# Mutating an antibody Fv against a HEAT repeat protein

## The starting design

The target was a HEAT repeat domain-containing protein from a marine sediment metagenome, possibly just one domain of it. All structures and binding outcomes here came from computer prediction, and none were measured.

Target sequence: MAENKDVEGLIGVLIHNKNKHIVKRAIFALGEIKDKKAVEPLIEVGLKSGLITIRSAAIRALGDIGSNEAVKPLTMLMNDEKEKLNVREEISEVLGKIASEEVVTSLIAALG

Starting Fv: VH: QVQLQQPGAELVKPGASVKLSCKASGYTFTDYNMHWVKQRPGHGLEWIGEIDPETGITNYNEKIQKKATLTADKSSSTAFMQLSSLTSEDSAVYYCARFVIQFGLEVWGAGTTVTVSS VL: DILLTQSPAILSVSPGERVSFSCRASQSLWKSLHWYQQRTNGSPRLLIKYASESVSGIPSRFSGSGSGTDFTLSINSVESEDIANYYCQQQSHSTQTFGSGTKLEIK

Here is the predicted structure of the unmutated complex.
Amino acid sequence: MAENKDVEGLIGVLIHNKNKHIVKRAIFALGEIKDKKAVEPLIEVGLKSGLITIRSAAIRALGDIGSNEAVKPLTMLMNDEKEKLNVREEISEVLGKIASEEVVTSLIAALG
Amino acid sequence: QVQLQQPGAELVKPGASVKLSCKASGYTFTDYNMHWVKQRPGHGLEWIGEIDPETGITNYNEKIQKKATLTADKSSSTAFMQLSSLTSEDSAVYYCARFVIQFGLEVWGAGTTVTVSS
Amino acid sequence: DILLTQSPAILSVSPGERVSFSCRASQSLWKSLHWYQQRTNGSPRLLIKYASESVSGIPSRFSGSGSGTDFTLSINSVESEDIANYYCQQQSHSTQTFGSGTKLEIK
């Protein structure tokens, strides 16, 4: 289990580190931890990055976290004709993943 | 120290092509995208495009007539911009700048002044 | 593409005064807006990143604020070395856009 300090440190890397490979690793780690504190930084720094590899990493991490907060920004990017086709396809898959997790969560809560 | 070295001036004839260089030092060349920016005398800054020197993938400003072809040579840590079919409207200072994901265009070259004259 | 509108085109102030530069985006940027200074015969240099974040080596009199579509660069107490053009720039997934710039003059 990741500590709260680990999440804050990884968000710091995402926001401040200059090396795209280190930032990409931090994004993947944030997706694995699934702490919703990372959702806004992932949207604003990662999803809106000028670097396609960072956008793709952020899209995947947001899918892994599964927060509904990411749905609107992801949908906007998916509908942006200027975005690369493979990135738009990745968003479609991630939105499906978020929707499926929401349904499962609702079912668990109803059965409990 | 991160540095981007550009030649100071190029004089070219209308209709010709020129290849501008941007030699990077002080960092791992393939880790950062290189951007190019045009500035005509008395005008603001206009983004031309970018290249990822690791992959060669480019992205260009779709709003302007495409004059530029961006390339990168890993072995010399040098980014290049070839400008073709030059006219007087292409007379400008051309900057290279290193993109840093969270910082934008953090380090700029001194610029190359291209003068298109007969 | 996202249009950046800078106003005014020219700011003329006395030394020591506070000055503010406006940049308005045609679409929401959250905080993905950067500010650059360009002195006469110089290259642009990064002043403020992500609307309001400081950049190492930049004097503390420079600050930024705003989010969404309305962004402001401020100089708390203008100095003669601040005579320059100031540009905002948006960072997006497909393009980079600069504002038209604001020239700062000292009376």

Numbering runs sequentially along each chain, without an antibody scheme. Binder residues are labelled heavy or light, and the current best design is called the parent.

The heavy chain began over a target loop, where heavy D52 and E54 formed salt bridges with target K20, and heavy E106 with target K18. Heavy I101, in CDR-H3, lay against hydrophobic target V23, L51 and I54. Light W30 and Y50 covered target V45, while light H93 reached target R55, L77 and D80.

## Heavy N33E + light L29M

Heavy N33 packed against target L51, and light L29 grazed target E44. With both mutations swapped in, the Fv was predicted to be a much weaker binder.

No reliable pose emerged. A charge beside a leucine may have been costly, though neither mutation was tested alone.

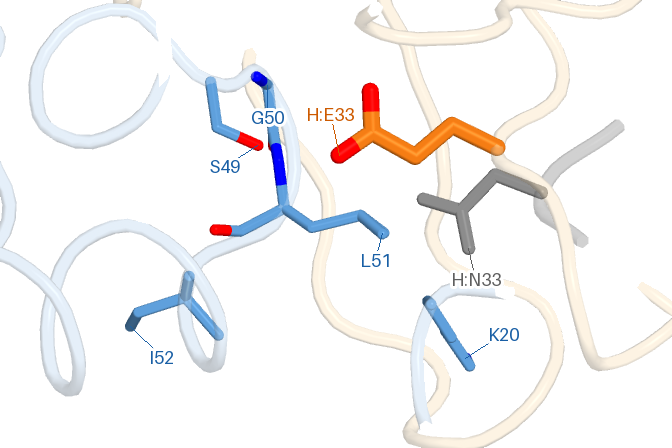
Heavy N33E near target K20 and L51, with the old side chain gray, the new one orange and target residues blue. Throughout, dashed lines are the polar contacts of just the one model drawn; only those that persist from model to model count as bonds in the text.

## Light S32T + S92D

Light S32 brushed target E44, and light S92 skimmed target K48, S49 and G50. The prediction for this pair: essentially no change in binding.

Neither new residue held a steady contact, suggesting that the serines had contributed little. The parent was retained.

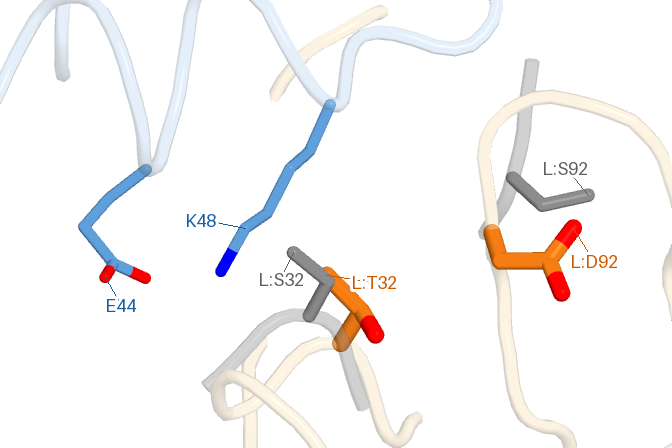
Light S32T and S92D with target E44 and K48.

## Heavy N33S + F103L

Heavy N33 rested on target L51, and heavy F103 on target K18. These mutations were expected to weaken binding sharply.

The mutant had no trustworthy pose. Both replacements at heavy N33 had now accompanied a collapse, hinting that the asparagine mattered, but losing the phenyl ring could also have been responsible.

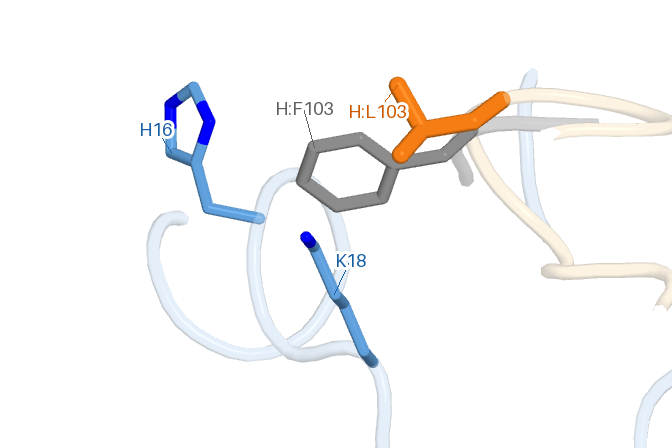
Heavy F103L with target H16 and K18.

## Heavy R98S + light S92T

Heavy R98 had no steady target contact, and light S92 lay at the margin near target K48. Under these mutations, the modelled interface became neither appreciably stronger nor weaker.

Heavy S98 made no steady contact either, and light T92 only grazed target K48. New hydrogen bonds to target E40 and H16 may have offset lost contacts with target H21, V23 and L51. The parent stayed.

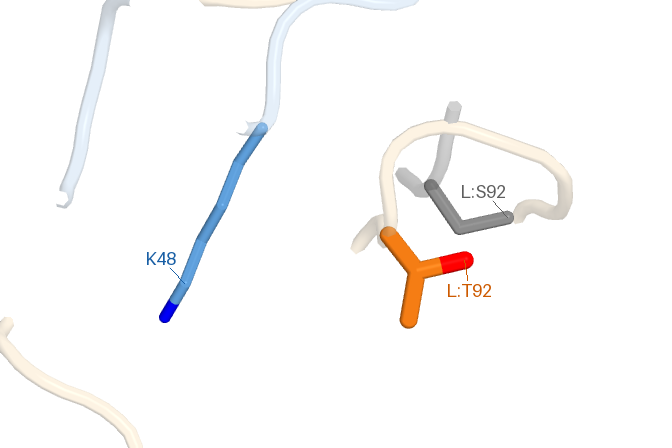
Light S92T beside target K48.

## Heavy Q102H + light H93K

Heavy Q102 hydrogen-bonded to the target L14 backbone and packed on target I15 and V45. Light H93 lay on target R55 and L77 and hydrogen-bonded to target D80. When the Fv carried both mutations, its predicted affinity held about steady.

Heavy H102 bonded to the backbone of target L14 and I15, and light K93 formed a salt bridge with target D80. Packing on target V45 and L77 was lost, so this looked like an even trade, and it was not kept.

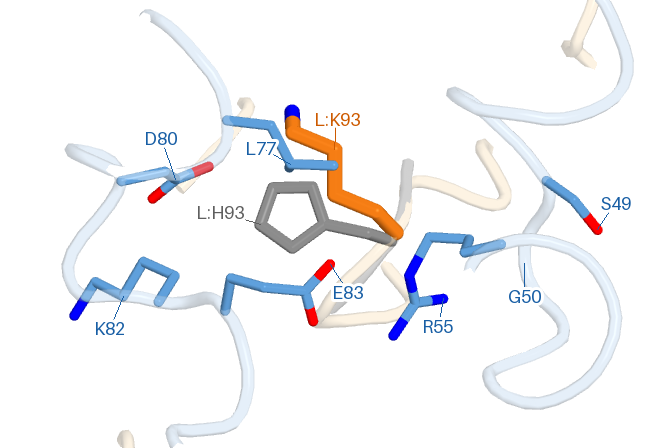
Light H93K among target R55, L77 and D80.

## Heavy I101L + light Q91R

Heavy I101 sat against target V23, L51 and I54, while light Q91 skimmed target K48 and G50. Set against the parent, this mutant had superior computed binding and became the new parent.

Heavy L101 kept target V23 and L51 and exchanged target I54 for K20. Light R91 remained peripheral, and light E53 gained a hydrogen bond to target H16. Leucine's different branching may have suited the hydrophobic patch, although the arginine's share was unknown.

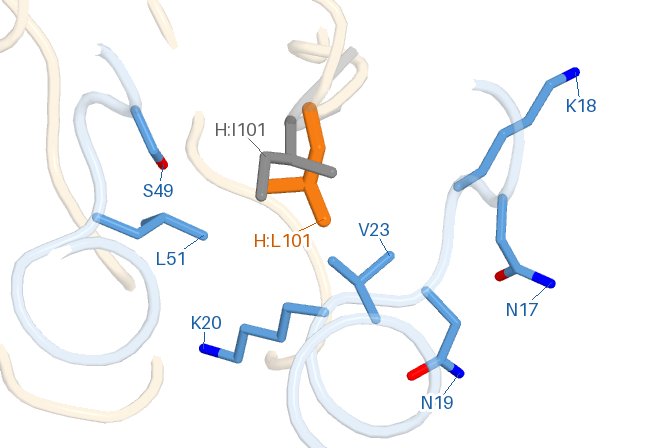
Heavy I101L with target K20, V23 and L51.

## Heavy Q102A + F103G

In this parent, heavy Q102 packed on target I15 and bonded to the target N17 backbone, while heavy F103 had no steady contact. Swapping in alanine and glycine gave a far weaker predicted binder.

No dependable pose was found. Stripping two adjacent side chains probably removed contacts and loosened CDR-H3.

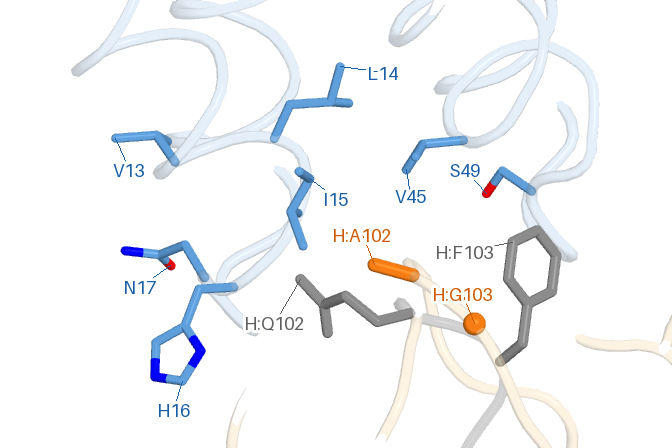
Heavy Q102A and F103G near target I15, H16 and N17.

## Heavy F103G + light L29I

Heavy F103 lacked a steady target partner, and light L29 only brushed target E44. The computed result: a much worse binder.

Again the pose was unresolved, which such sparse contacts did not explain. Every mutant lacking heavy F103 had fared badly, so its ring may have supported the loop's shape.

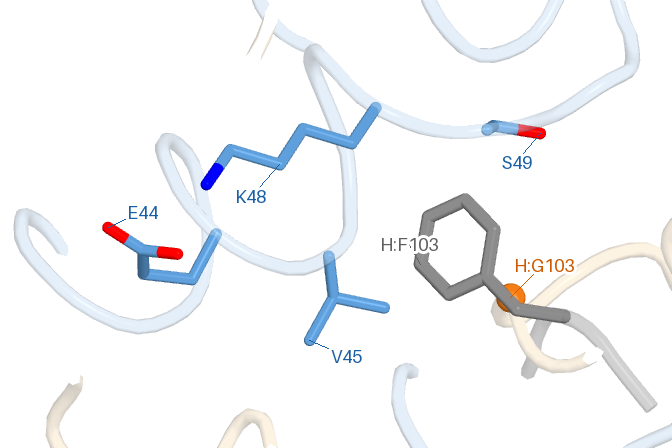
Heavy F103G with target E44, V45, K48 and S49.

## Light E53H + R91T

Light E53 hydrogen-bonded to target H16, and light R91 grazed target K48 and G50. The pair was expected to weaken binding greatly.

Light H53 still bonded to target H16 and added packing there and on target I15, while light T91 skimmed target K48. However, light H93 lost its packing on target K48, R55 and L77. A shift of CDR-L3 may have outweighed the local gain.

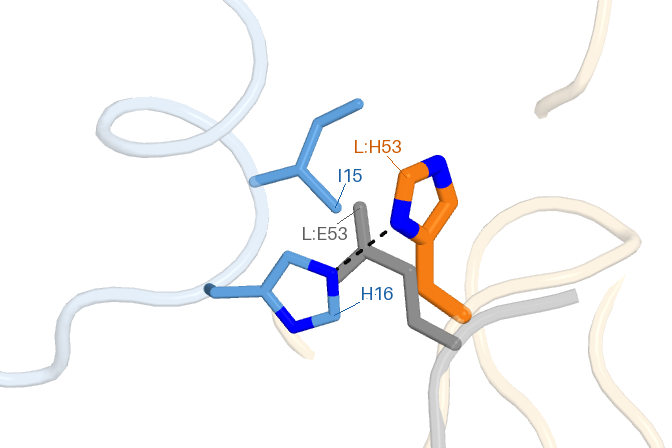
Light E53H with target I15 and H16, the old binder laid onto the new pose.

## Heavy V100I + light S28D + light H93Y

Heavy V100 packed on target K18, and light S28 brushed target K48. Light H93 contacted target K48, R55, L77 and D80, hydrogen-bonding to the first and last. Under these mutations, the predicted interface became weaker.

Heavy I100 kept its contact, and light D28 had no steady one. Light Y93 retained packing on target K48 and L77 but neither hydrogen bond, a plausible cause being the larger ring's poorer fit.

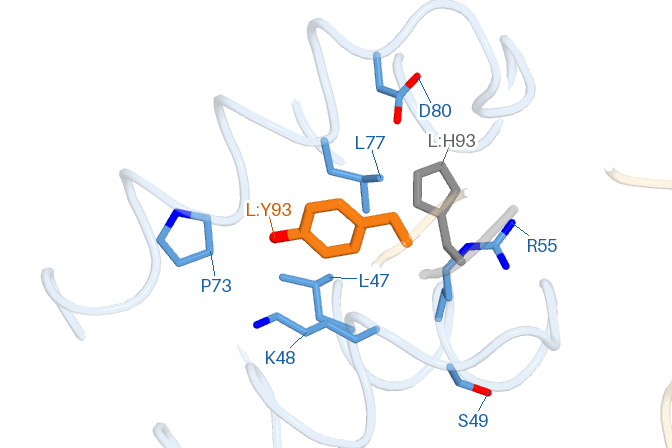
Light H93Y among target K48, R55, L77 and D80.

## Heavy E106D + light S32T + light Q96L

Heavy E106 formed a salt bridge with target K18, light S32 grazed target E44, and light Q96 had no steady contact. With all three mutations, predicted affinity rose, and the mutant became the parent.

The shorter heavy D106 kept the bridge, and both light positions stayed peripheral. Heavy Q102 moved from target I15 and N17 to a hydrogen bond with the target K48 backbone. The gain may have come from loop repositioning, but the contacts singled out no mutation.

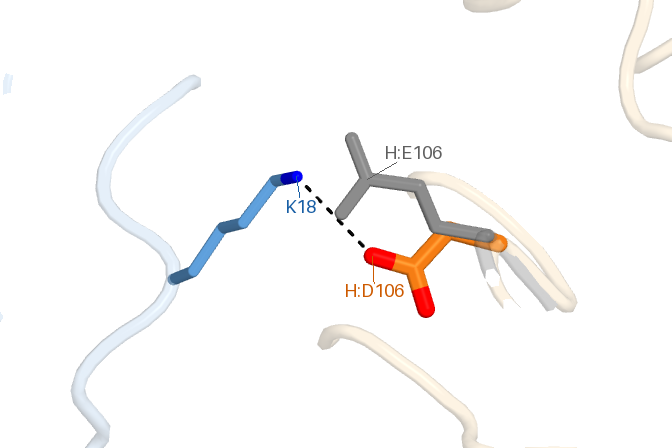
Heavy E106D beside target K18.

## Heavy F99A + light S92D

Neither heavy F99 nor light S92 held a steady target contact in this parent. Compared with it, the mutant showed superior modelled binding and was carried forward.

Heavy A99 made no steady contact, light D92 just reached target K48, and light D1 replaced heavy E62 in a salt bridge with target K82. An acid near a lysine could have helped, as could less bulk in CDR-H3. Light S92D had earlier appeared in a neutral pair, so the credit remained uncertain.

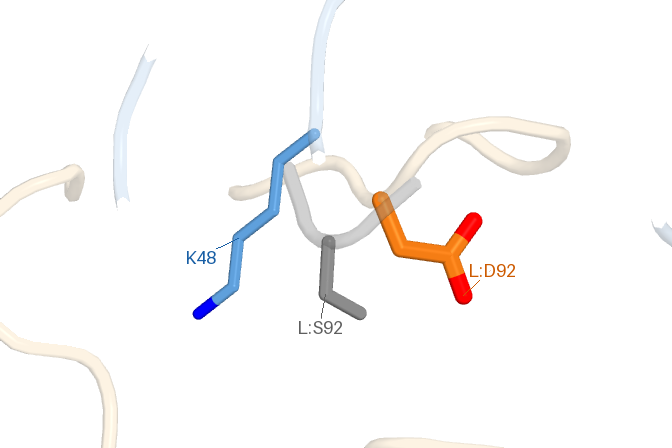
Light S92D beside target K48.

## Light W30Y + Y50W

Light W30 spanned target E40, E44 and V45. Light Y50 packed on target I15 and hydrogen-bonded to its backbone. Exchanging these aromatics left a much weaker binder in the prediction.

Light Y30 reached only target E44. Light W50 packed on target I15 and V45 without the hydrogen bond, and light E53 lost target H16. The rings were apparently not interchangeable, with breadth useful at one site and a hydroxyl probably useful at the other.

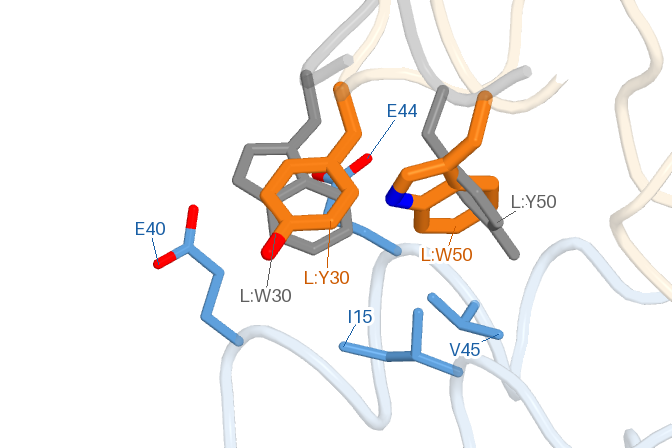
Light W30Y and Y50W with target I15, E40, E44 and V45.

## Heavy D52S + light T32D

Heavy D52 formed a salt bridge with target K20, and light T32 skimmed target E44. The predicted outcome: a far worse binder.

No credible pose remained. One mutation removed a charge pair and the other put an acid near a glutamate, so either could have been responsible.

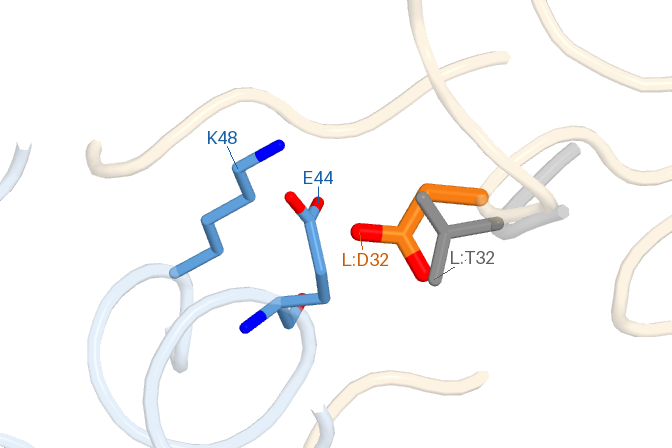
Light T32D with target E44 and K48, the mutant laid onto the earlier design's pose.

## Light E53K + H93R

Light E53 packed on and hydrogen-bonded to target H16, while light H93 lay against target R55, L77 and E83. These mutations were expected to weaken binding severely.

Light K53 scarcely reached target H16. Light R93 gained salt bridges with target D80 and E83 but brought its charge close to target R55. Repulsion may have contributed, though lysine had been tolerated there in an earlier pair, which also cast suspicion on the loss of light E53.

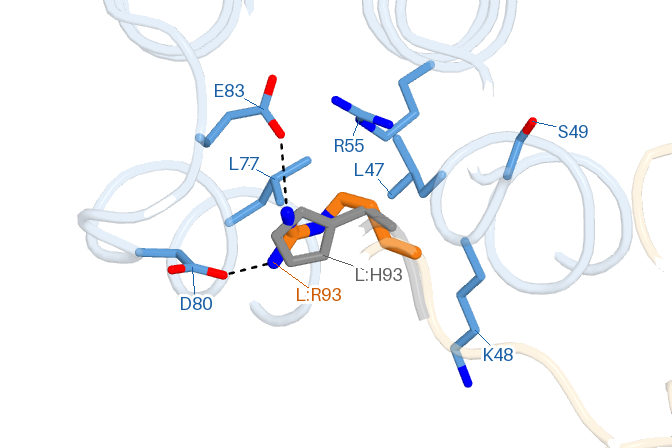
Light H93R among target R55, L77, D80 and E83.

## Heavy T30Y + E50Y + Q102Y

The heavy T30 backbone hydrogen-bonded to target K20, heavy E50 grazed target G50, and heavy Q102 packed on target V45. Under these mutations, the computed interface became far weaker.

The mutant could not be placed reliably. Three bulky rings may have crowded the interface.

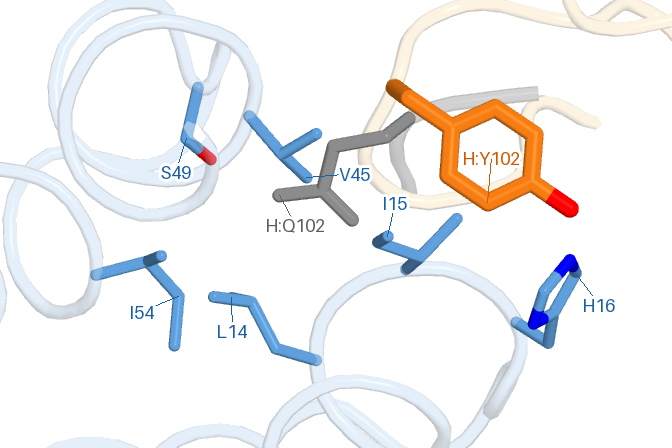
Heavy Q102Y near target I15, H16 and V45.

## The best design

The best design carried heavy F99A + I101L + E106D and light S32T + Q91R + S92D + Q96L. It was predicted to bind far better than the start, with a confidently modelled interface.

Final Fv: VH: QVQLQQPGAELVKPGASVKLSCKASGYTFTDYNMHWVKQRPGHGLEWIGEIDPETGITNYNEKIQKKATLTADKSSSTAFMQLSSLTSEDSAVYYCARAVLQFGLDVWGAGTTVTVSS VL: DILLTQSPAILSVSPGERVSFSCRASQSLWKTLHWYQQRTNGSPRLLIKYASESVSGIPSRFSGSGSGTDFTLSINSVESEDIANYYCQQRDHSTLTFGSGTKLEIK

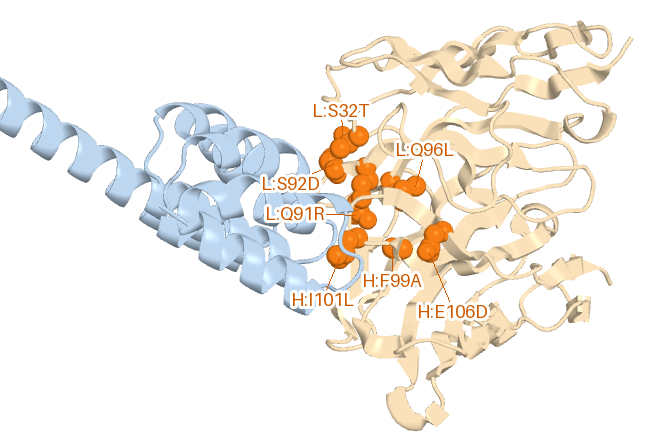
The final complex, with the target pale blue, the binder pale orange and side chains that differ from the start as orange spheres.

## What this target wants

The predictions favored an aliphatic side chain at heavy 101 against target V23 and L51, with heavy N33 alongside and acids at heavy 52 and 54 facing target K20. Heavy Y32, V100 and F103 packed around target K18, and heavy Q102 on target V45.

On the light chain, they favored a broad tryptophan at 30 over target E40, E44 and V45, tyrosine at 50 against target I15, and glutamate at 53 for target H16. Histidine at light 93 suited the mixed surface of target R55, L77 and E83, and light D1 paired with target K82.

Since mutations always came in groups, the warnings are inferences. The predictions argued against replacing heavy N33, heavy D52 or light E53, shrinking heavy F103, exchanging the light-chain aromatics, or putting tyrosine or arginine at light 93. Gains came with the main anchors preserved and changes mostly at their edges, while extra salt bridges did not guarantee better predicted binding.